The starting design is a nanobody (VHH) modelled against a bacterial 5-hydroxyisourate hydrolase. Nothing here was measured: the structures and the effects on binding are all computed predictions.

Target sequence: MISIKKILLSLASLPIILSAAEYQLSTHILDISKGGNAKNVKVELYKLENNNQWTKIDEKYTGENGRITDFLPYTNTQNTVSGVYKLKFYTKDYFDKENTKSFYPYIEVGFEASKDQKHYHVPLTLSPFGYSTYRGS

Starting nanobody: QVQLVESGGGLVQPGGSLRLSCAASGSDLIYAAMGWYRQAPGEQRESVASMDFNGLTAYADSVKGRFTISRDNAKNTVALQMNSLKPEDTAVYYCHAFYDSSRYDAEYWGQGTQVTVSS

A model of the two together, with the target as the first chain:
């Protein structure tokens, strides 16, 4: 069954804005070994500083839907926070809770954000001994 | 709208082989994580094999070395080659497509195809 959030059609001419524009970065973890969302996974966000050191700037847990949608709040509603970032996914802890042997103690995905893009989606597909990532939409 | 249609199920003797196929219409599978699930009577549906759009695969322990998932993006199909079949593999097999976006998932299921392994 496909679950679809209903949009109130009585106000169909009103733009759906603001909430999506308040955050620049989202992620999602799909555990393909179980065919489901990876819930309650710790994900840290780092920014690369001018001295080539990583500074942790946020830490959140995936929800019941396997998502984090509130990374990188805008400095204002129109601008992307530019820079080089990485997400660190604590996937070993997740598989340990599932009593599943796995290979990676964590997975890091680096990416570059520029101010000419409104939003980035950096998802992870995950199995105990492999992963892949892509730039999502 | 996305539709998934399975084929290739049937009755087979233990040790035999079957190849299931899933054809998609209404969207390109190249952007989906694809999976095969099965459900025996009285059991919960379980993941059997999956493949993401980059070719990363996962298999249930009970089928490793016997089952192989593959996709053909040009034909918009995903297949499950099932070898060395056992009575315990008897189930309805479902094709599943999962499309990710920044805000929510879109999931689609086929109608299922019966696989029966019996002497």
């Amino acid at each position: 069954m496909i679950s679809i959030k209903k949009i109130l059609l009585s106000l169909a001419s009103l733009p759906i804005i603001l909430s999506a524009a308040e955050y620049q970065l989202s992620t999602h973890i799909l555990d393909i070994s179980k065919g489901g969302n990876a819930k309650n996974v710790k994900v840290e966000l780092y920014k690369l500083e001018n001295n080539n050191q990583w500074t942790k700037i946020d830490e959140k847990y995936t929800g019941e839907n396997g998502r984090i949608t509130d990374f990188l709040p805008y400095t204002n509603t129109q601008n992307t926070v530019s820079g080089v970032y990485k997400l660190k996914f604590y996937t070993k802890d997740y598989f340990d809770k599932e009593n599943t042997k796995s290979f990676y103690p964590y997975i890091e995905v680096g990416f570059e954000a520029s101010k000419d893009q409104k939003h980035y989606h950096v998802p992870l597909t995950l199995s105990p001994f492999g992963y892949s990532t892509y730039r999502g939409s | 709208q996305v539709q998934l249609v399975e084929s290739g199920g049937g009755l087979v003797q233990p040790g035999g082989s079957l190849r299931l196929s899933c054809a998609a219409s209404g969207s390109d599978l190249i952007y989906a994580a694809m999976g095969w699930y099965r459900q025996a009577p009285g059991e919960q549906r379980e993941s059997v094999a999956s493949m993401d759009f980059n070719g990363l695969t996962a298999y249930a322990d009970s089928v490793k070395g016997r089952f192989t998932i593959s996709r053909d993006n040009a034909k918009n199909t995903v297949a499950l080659q099932m070898n060395s079949l056992k009575p315990e593999d008897t189930a309805v097999y479902y094709c599943h497509a999962f499309y990710d976006s920044s805000r929510y998932d879109a999931e689609y299921w086929g109608q299922g195809t019966q696989v029966t392994v019996s002497s």

Residues are numbered sequentially along each chain, without an antibody numbering scheme. The nanobody sits on a patch of strands and neighbouring loops. Its CDR2 covers target Ile32 and reaches Thr125 and the stretch from Gly130 to Tyr134. Its CDR3 meets target His28, Leu30, Arg67 and His121, while its framework touches target Lys34 and Gly35. All mutations are in the nanobody, and each design is compared with the parent sequence, the best so far.

What does Asp100Glu in CDR3 do?

Prediction: Computed binding is essentially unchanged, and the parent sequence stays. Glutamate is one carbon longer but keeps the salt bridge to target Arg67 and the hydrogen bonds to His28, His121 and Tyr134. This polar site seems to accept either acid.

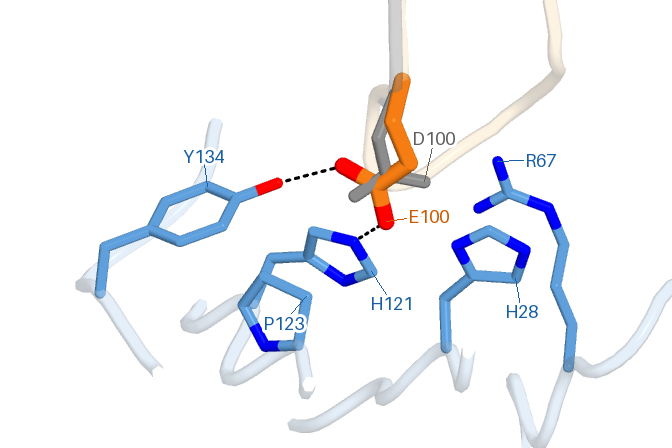
Asp100Glu beside target His28, Arg67, His121 and Tyr134, with the old side chain gray, the new one orange and target residues blue. These views use one predicted model apiece and draw its polar contacts as dashes; only those that persist from model to model count as bonds in the text.

How does Tyr104Val in CDR3 fare?

Prediction: It is predicted to be harmless but is not kept. Tyrosine bonds to target Arg67 through its backbone, whereas valine only grazes that residue. Neither the ring nor that hydrogen bond appears essential.

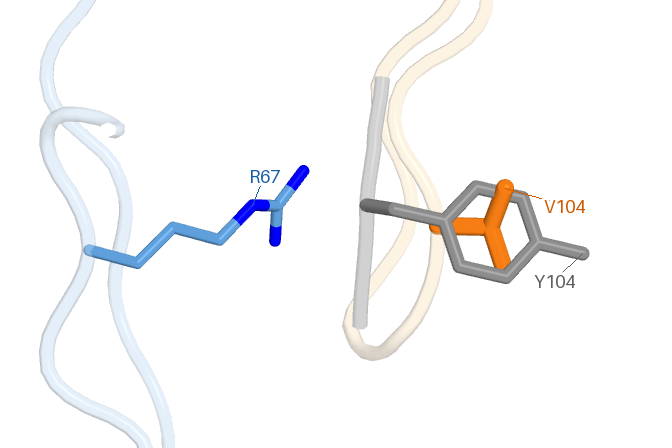
Tyr104Val near target Arg67.

What follows from Phe53Leu in CDR2 together with Asp100Glu and Ser101Asn in CDR3?

Prediction: Predicted binding is much stronger, and this becomes the parent sequence. Leu53 rests against target Tyr134, as phenylalanine did. Glu100 holds target Arg67, His121 and Tyr134 but no longer hydrogen-bonds to His28. Asn101 keeps the backbone bond to target Arg67 and drops the one to His121, and nanobody Asp105 loses its salt bridge. These contacts do not explain the gain. Asp100Glu alone was neutral, so the other mutations or the combination presumably matter.

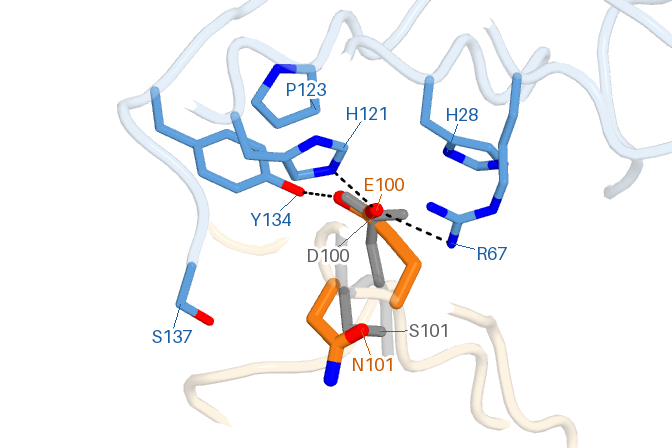
Asp100Glu and Ser101Asn with target His28, Arg67, His121 and Tyr134.

What happens with Ser102Ala in CDR3?

Prediction: Computed binding holds level, so serine stays. Alanine still lies against target His121. It lacks the hydroxyl that bonded to the backbone of target Ser137, but its own backbone bonds to Arg67, which may compensate.

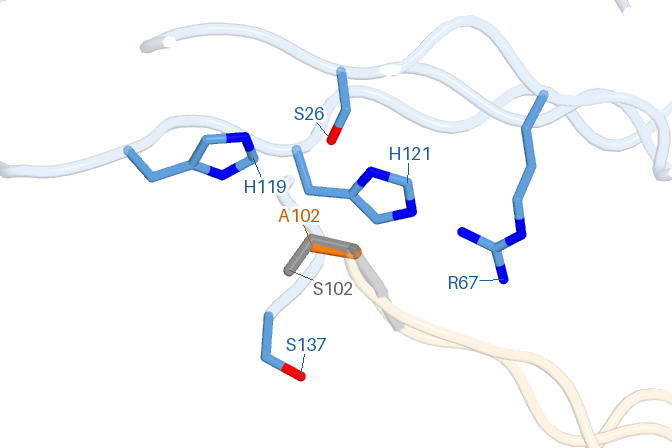
Ser102Ala near target Arg67, His121 and Ser137.

What about Ser50Thr and Leu56Thr in CDR2, with Asp105Gly in CDR3?

Prediction: Computed binding goes down sharply, and the design is dropped. In the parent sequence, Ser50 bonds to the backbone of target Ile32, Leu56 nestles against Ile32, Gly130 and Tyr131, and Asp105 bonds to Asn37. The mutant has no reliable placement, so its contacts are unknown. A shorter, more polar threonine may fill leucine's niche poorly, but any of the three mutations could be responsible.

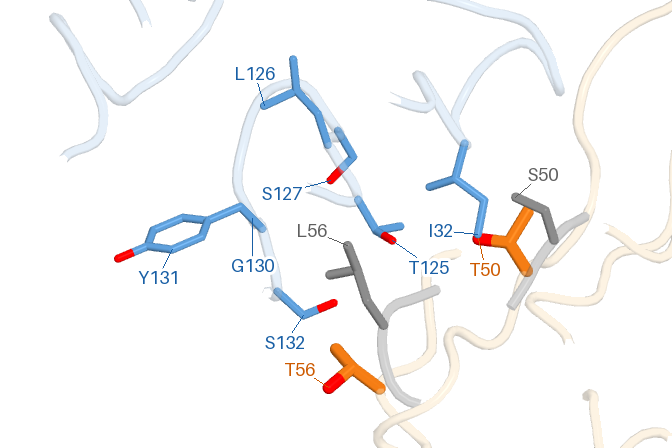
Leu56Thr and Ser50Thr near target Ile32, Gly130 and Tyr131.

How does Leu56Ala in CDR2 fare alongside Glu100His and Asp105Gln in CDR3?

Prediction: The set is predicted to be very harmful and is discarded. The model cannot settle on how it binds. Alanine removes most of the side chain that covered target Ile32, histidine removes the acid paired with Arg67, and glutamine replaces the partner of Asn37. Lost packing and lost charge pairing are both plausible causes.

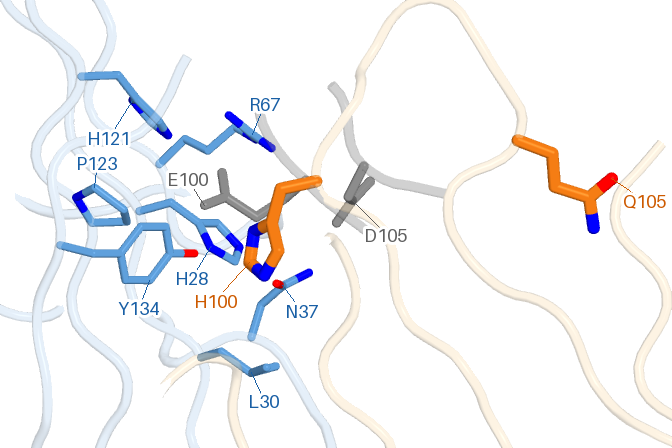
Glu100His and Asp105Gln, laid onto the parent sequence's pose, near target His28, Asn37, Arg67 and His121.

What does Asn54Leu in CDR2 change?

Prediction: Predicted binding is about the same, and asparagine stays. Its hydrogen bonds to target Ser132 and the Thr133 backbone give way to leucine's packing against Ser132 and Tyr134. Nonpolar contact apparently makes up for the lost bonds.

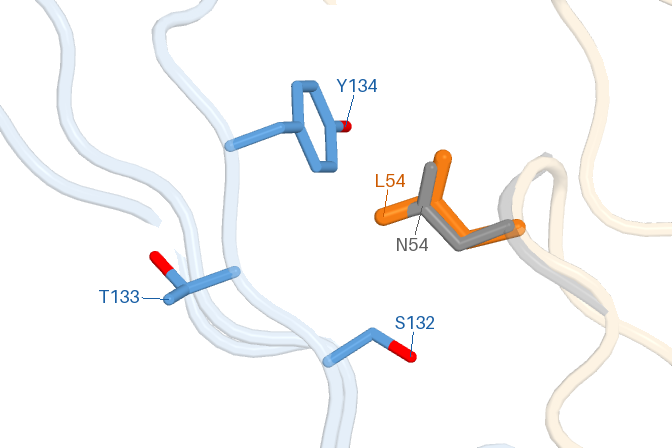
Asn54Leu beside target Ser132, Thr133 and Tyr134.

What is the effect of Leu53Asp in CDR2 with Phe98Leu and Tyr104Ser in CDR3?

Prediction: Predicted binding is much weaker, so none is kept. Asp53 only brushes the target Tyr134 that leucine packed against. Leu98 still meets target Leu30 but loses phenylalanine's contact with His28, while Ser104 keeps the backbone bond to Arg67. Nanobody Glu100 also trades its bond to target Tyr134 for one to His28. Thinner packing at positions 53 and 98 is a likely cause, though neither is tested alone.

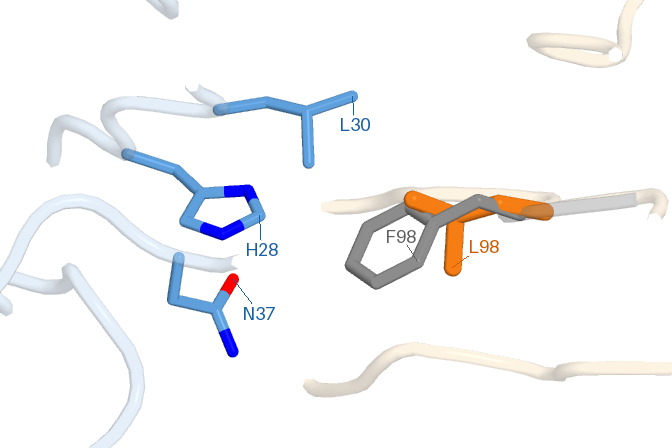
Phe98Leu near target His28, Leu30 and Asn37.

How does Asp28Asn in CDR1 fare?

Prediction: Computed binding barely moves, and the parent sequence stands. Neither side chain makes lasting contact with the target, which probably explains why the charge matters little.

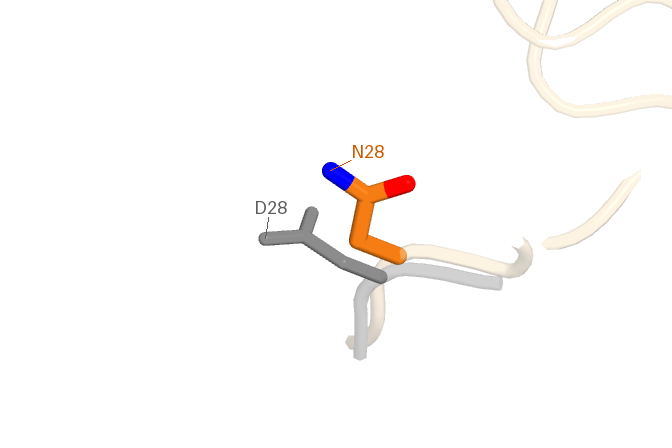
Asp28Asn, with no target residue close enough to be drawn.

What does Asp105Ser in CDR3 do?

Prediction: Computed binding goes up, and serine joins the parent sequence. Aspartate bonded to target Asn37, whereas serine bonds to Arg67. With nanobody Glu100 already pairing with that arginine, a small neutral hydroxyl may suit this spot better than a second acid.

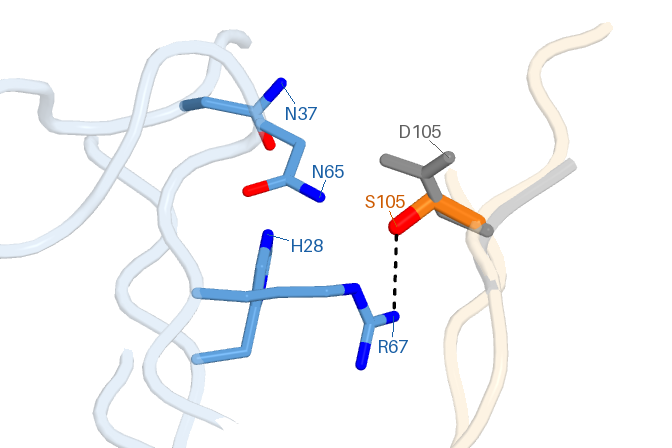
Asp105Ser near target Asn37 and Arg67.

What happens with Ser102Lys in CDR3?

Prediction: The mutation is predicted to be neutral and is left out. Lysine lies along target His119, His121 and Ser137 and bonds to Ser137 backbone to backbone, but loses serine's backbone bond to Arg67. The position seems to accept short and long side chains alike.

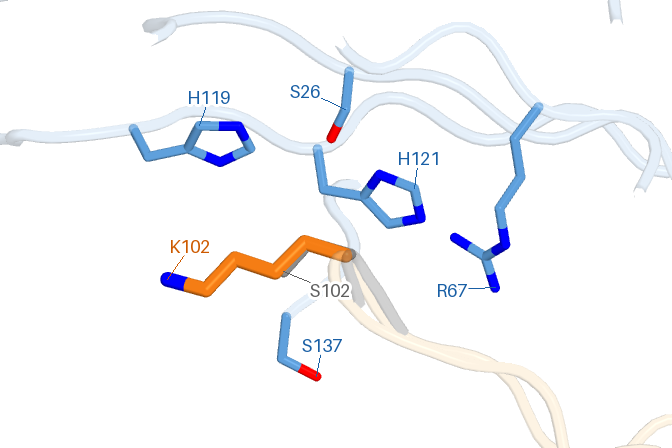
Ser102Lys near target Arg67, His119, His121 and Ser137.

What about Ala33Val in CDR1?

Prediction: Predicted binding is no different to speak of, so alanine stays. Valine packs against target Leu30, which alanine hardly reaches, but nanobody Ser50 stops packing against target Ile32. The changes may cancel.

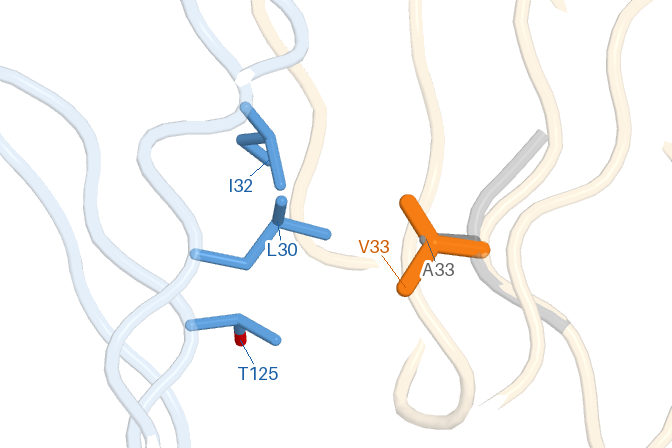
Ala33Val near target Leu30, Ile32 and Thr125.

How does Thr57Ala in CDR2 fare?

Prediction: Computed binding stays roughly where it was, and threonine is retained. It only skims target Ile32 and Ser127, and alanine still skims Ile32, so there seems little to lose.

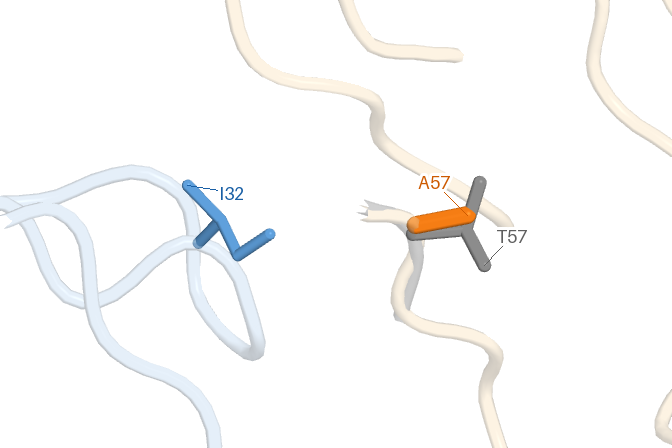
Thr57Ala near target Ile32.

What does Ala32Val in CDR1 do?

Prediction: It is predicted to be helpful and enters the parent sequence. Alanine has no persistent contact, while valine reaches both target Leu30 and Tyr134. Its branched, nonpolar side chain probably fills space between them, outweighing the loss of nanobody Ser50's bond to the target Ile32 backbone.

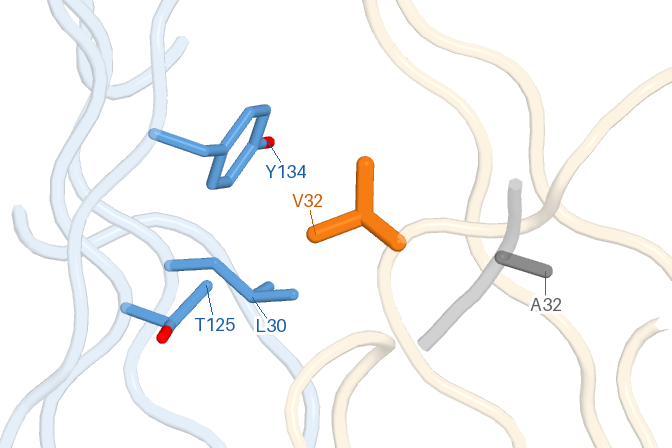
Ala32Val near target Leu30, Thr125 and Tyr134.

What follows from Val32Thr in CDR1, Leu53Gly in CDR2 and Ser105Arg in CDR3?

Prediction: Computed binding goes down steeply, and the parent sequence stays. Polar Thr32 makes only glancing contact where valine packed against target Leu30 and Tyr134, and Gly53 loses touch with Tyr134. Arg105 replaces serine's hydrogen bond with a positive charge against target Arg67. Nanobody Asn54 and Glu100 also lose hydrogen bonds to the target's Ser132 to Tyr134 stretch. Lost packing and repulsion may both contribute.

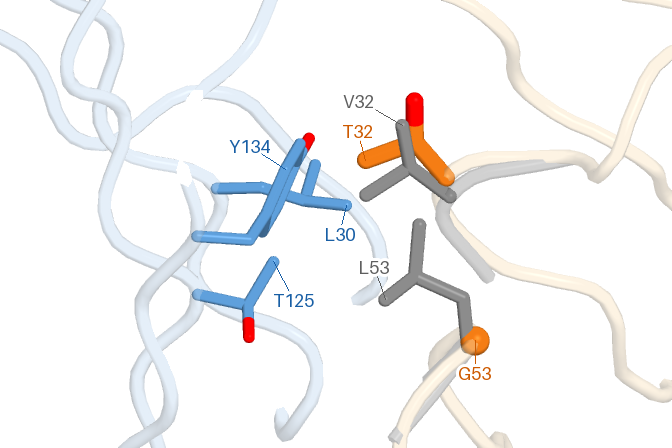
Val32Thr and Leu53Gly near target Leu30, Thr125 and Tyr134.

The best design carries Ala32Val, Phe53Leu, Asp100Glu, Ser101Asn and Asp105Ser. Its interface is modelled with confidence, and its predicted binding is far stronger than that of the starting design.

Final nanobody: QVQLVESGGGLVQPGGSLRLSCAASGSDLIYVAMGWYRQAPGEQRESVASMDLNGLTAYADSVKGRFTISRDNAKNTVALQMNSLKPEDTAVYYCHAFYENSRYSAEYWGQGTQVTVSS

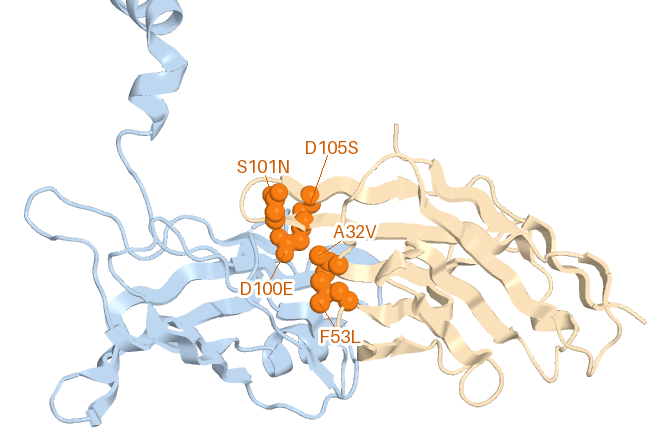
The final complex, with the target pale blue, the nanobody pale orange and side chains that differ from the start as orange spheres.

The predictions favor nonpolar cover for target Leu30, Tyr134 and Ile32, supplied by nanobody Val32, Leu53, Leu56 and Phe98. Around target Arg67 they favor an acid at nanobody position 100, a small hydroxyl at 105 and backbone hydrogen bonds from CDR3, with Asn101 part of the largest gain. Nanobody Asp52 bonds to target Thr125 and Ser132 but is never varied. Nanobody positions 28, 33, 54, 57, 102 and 104 tolerate the single mutations tried.

The predictions disfavor shrinking the packing residues or making them polar, removing the acid at 100, and placing a positive charge beside target Arg67. These warnings come from combined mutations, so each is less certain than the isolated predicted gains from Val32 and Ser105.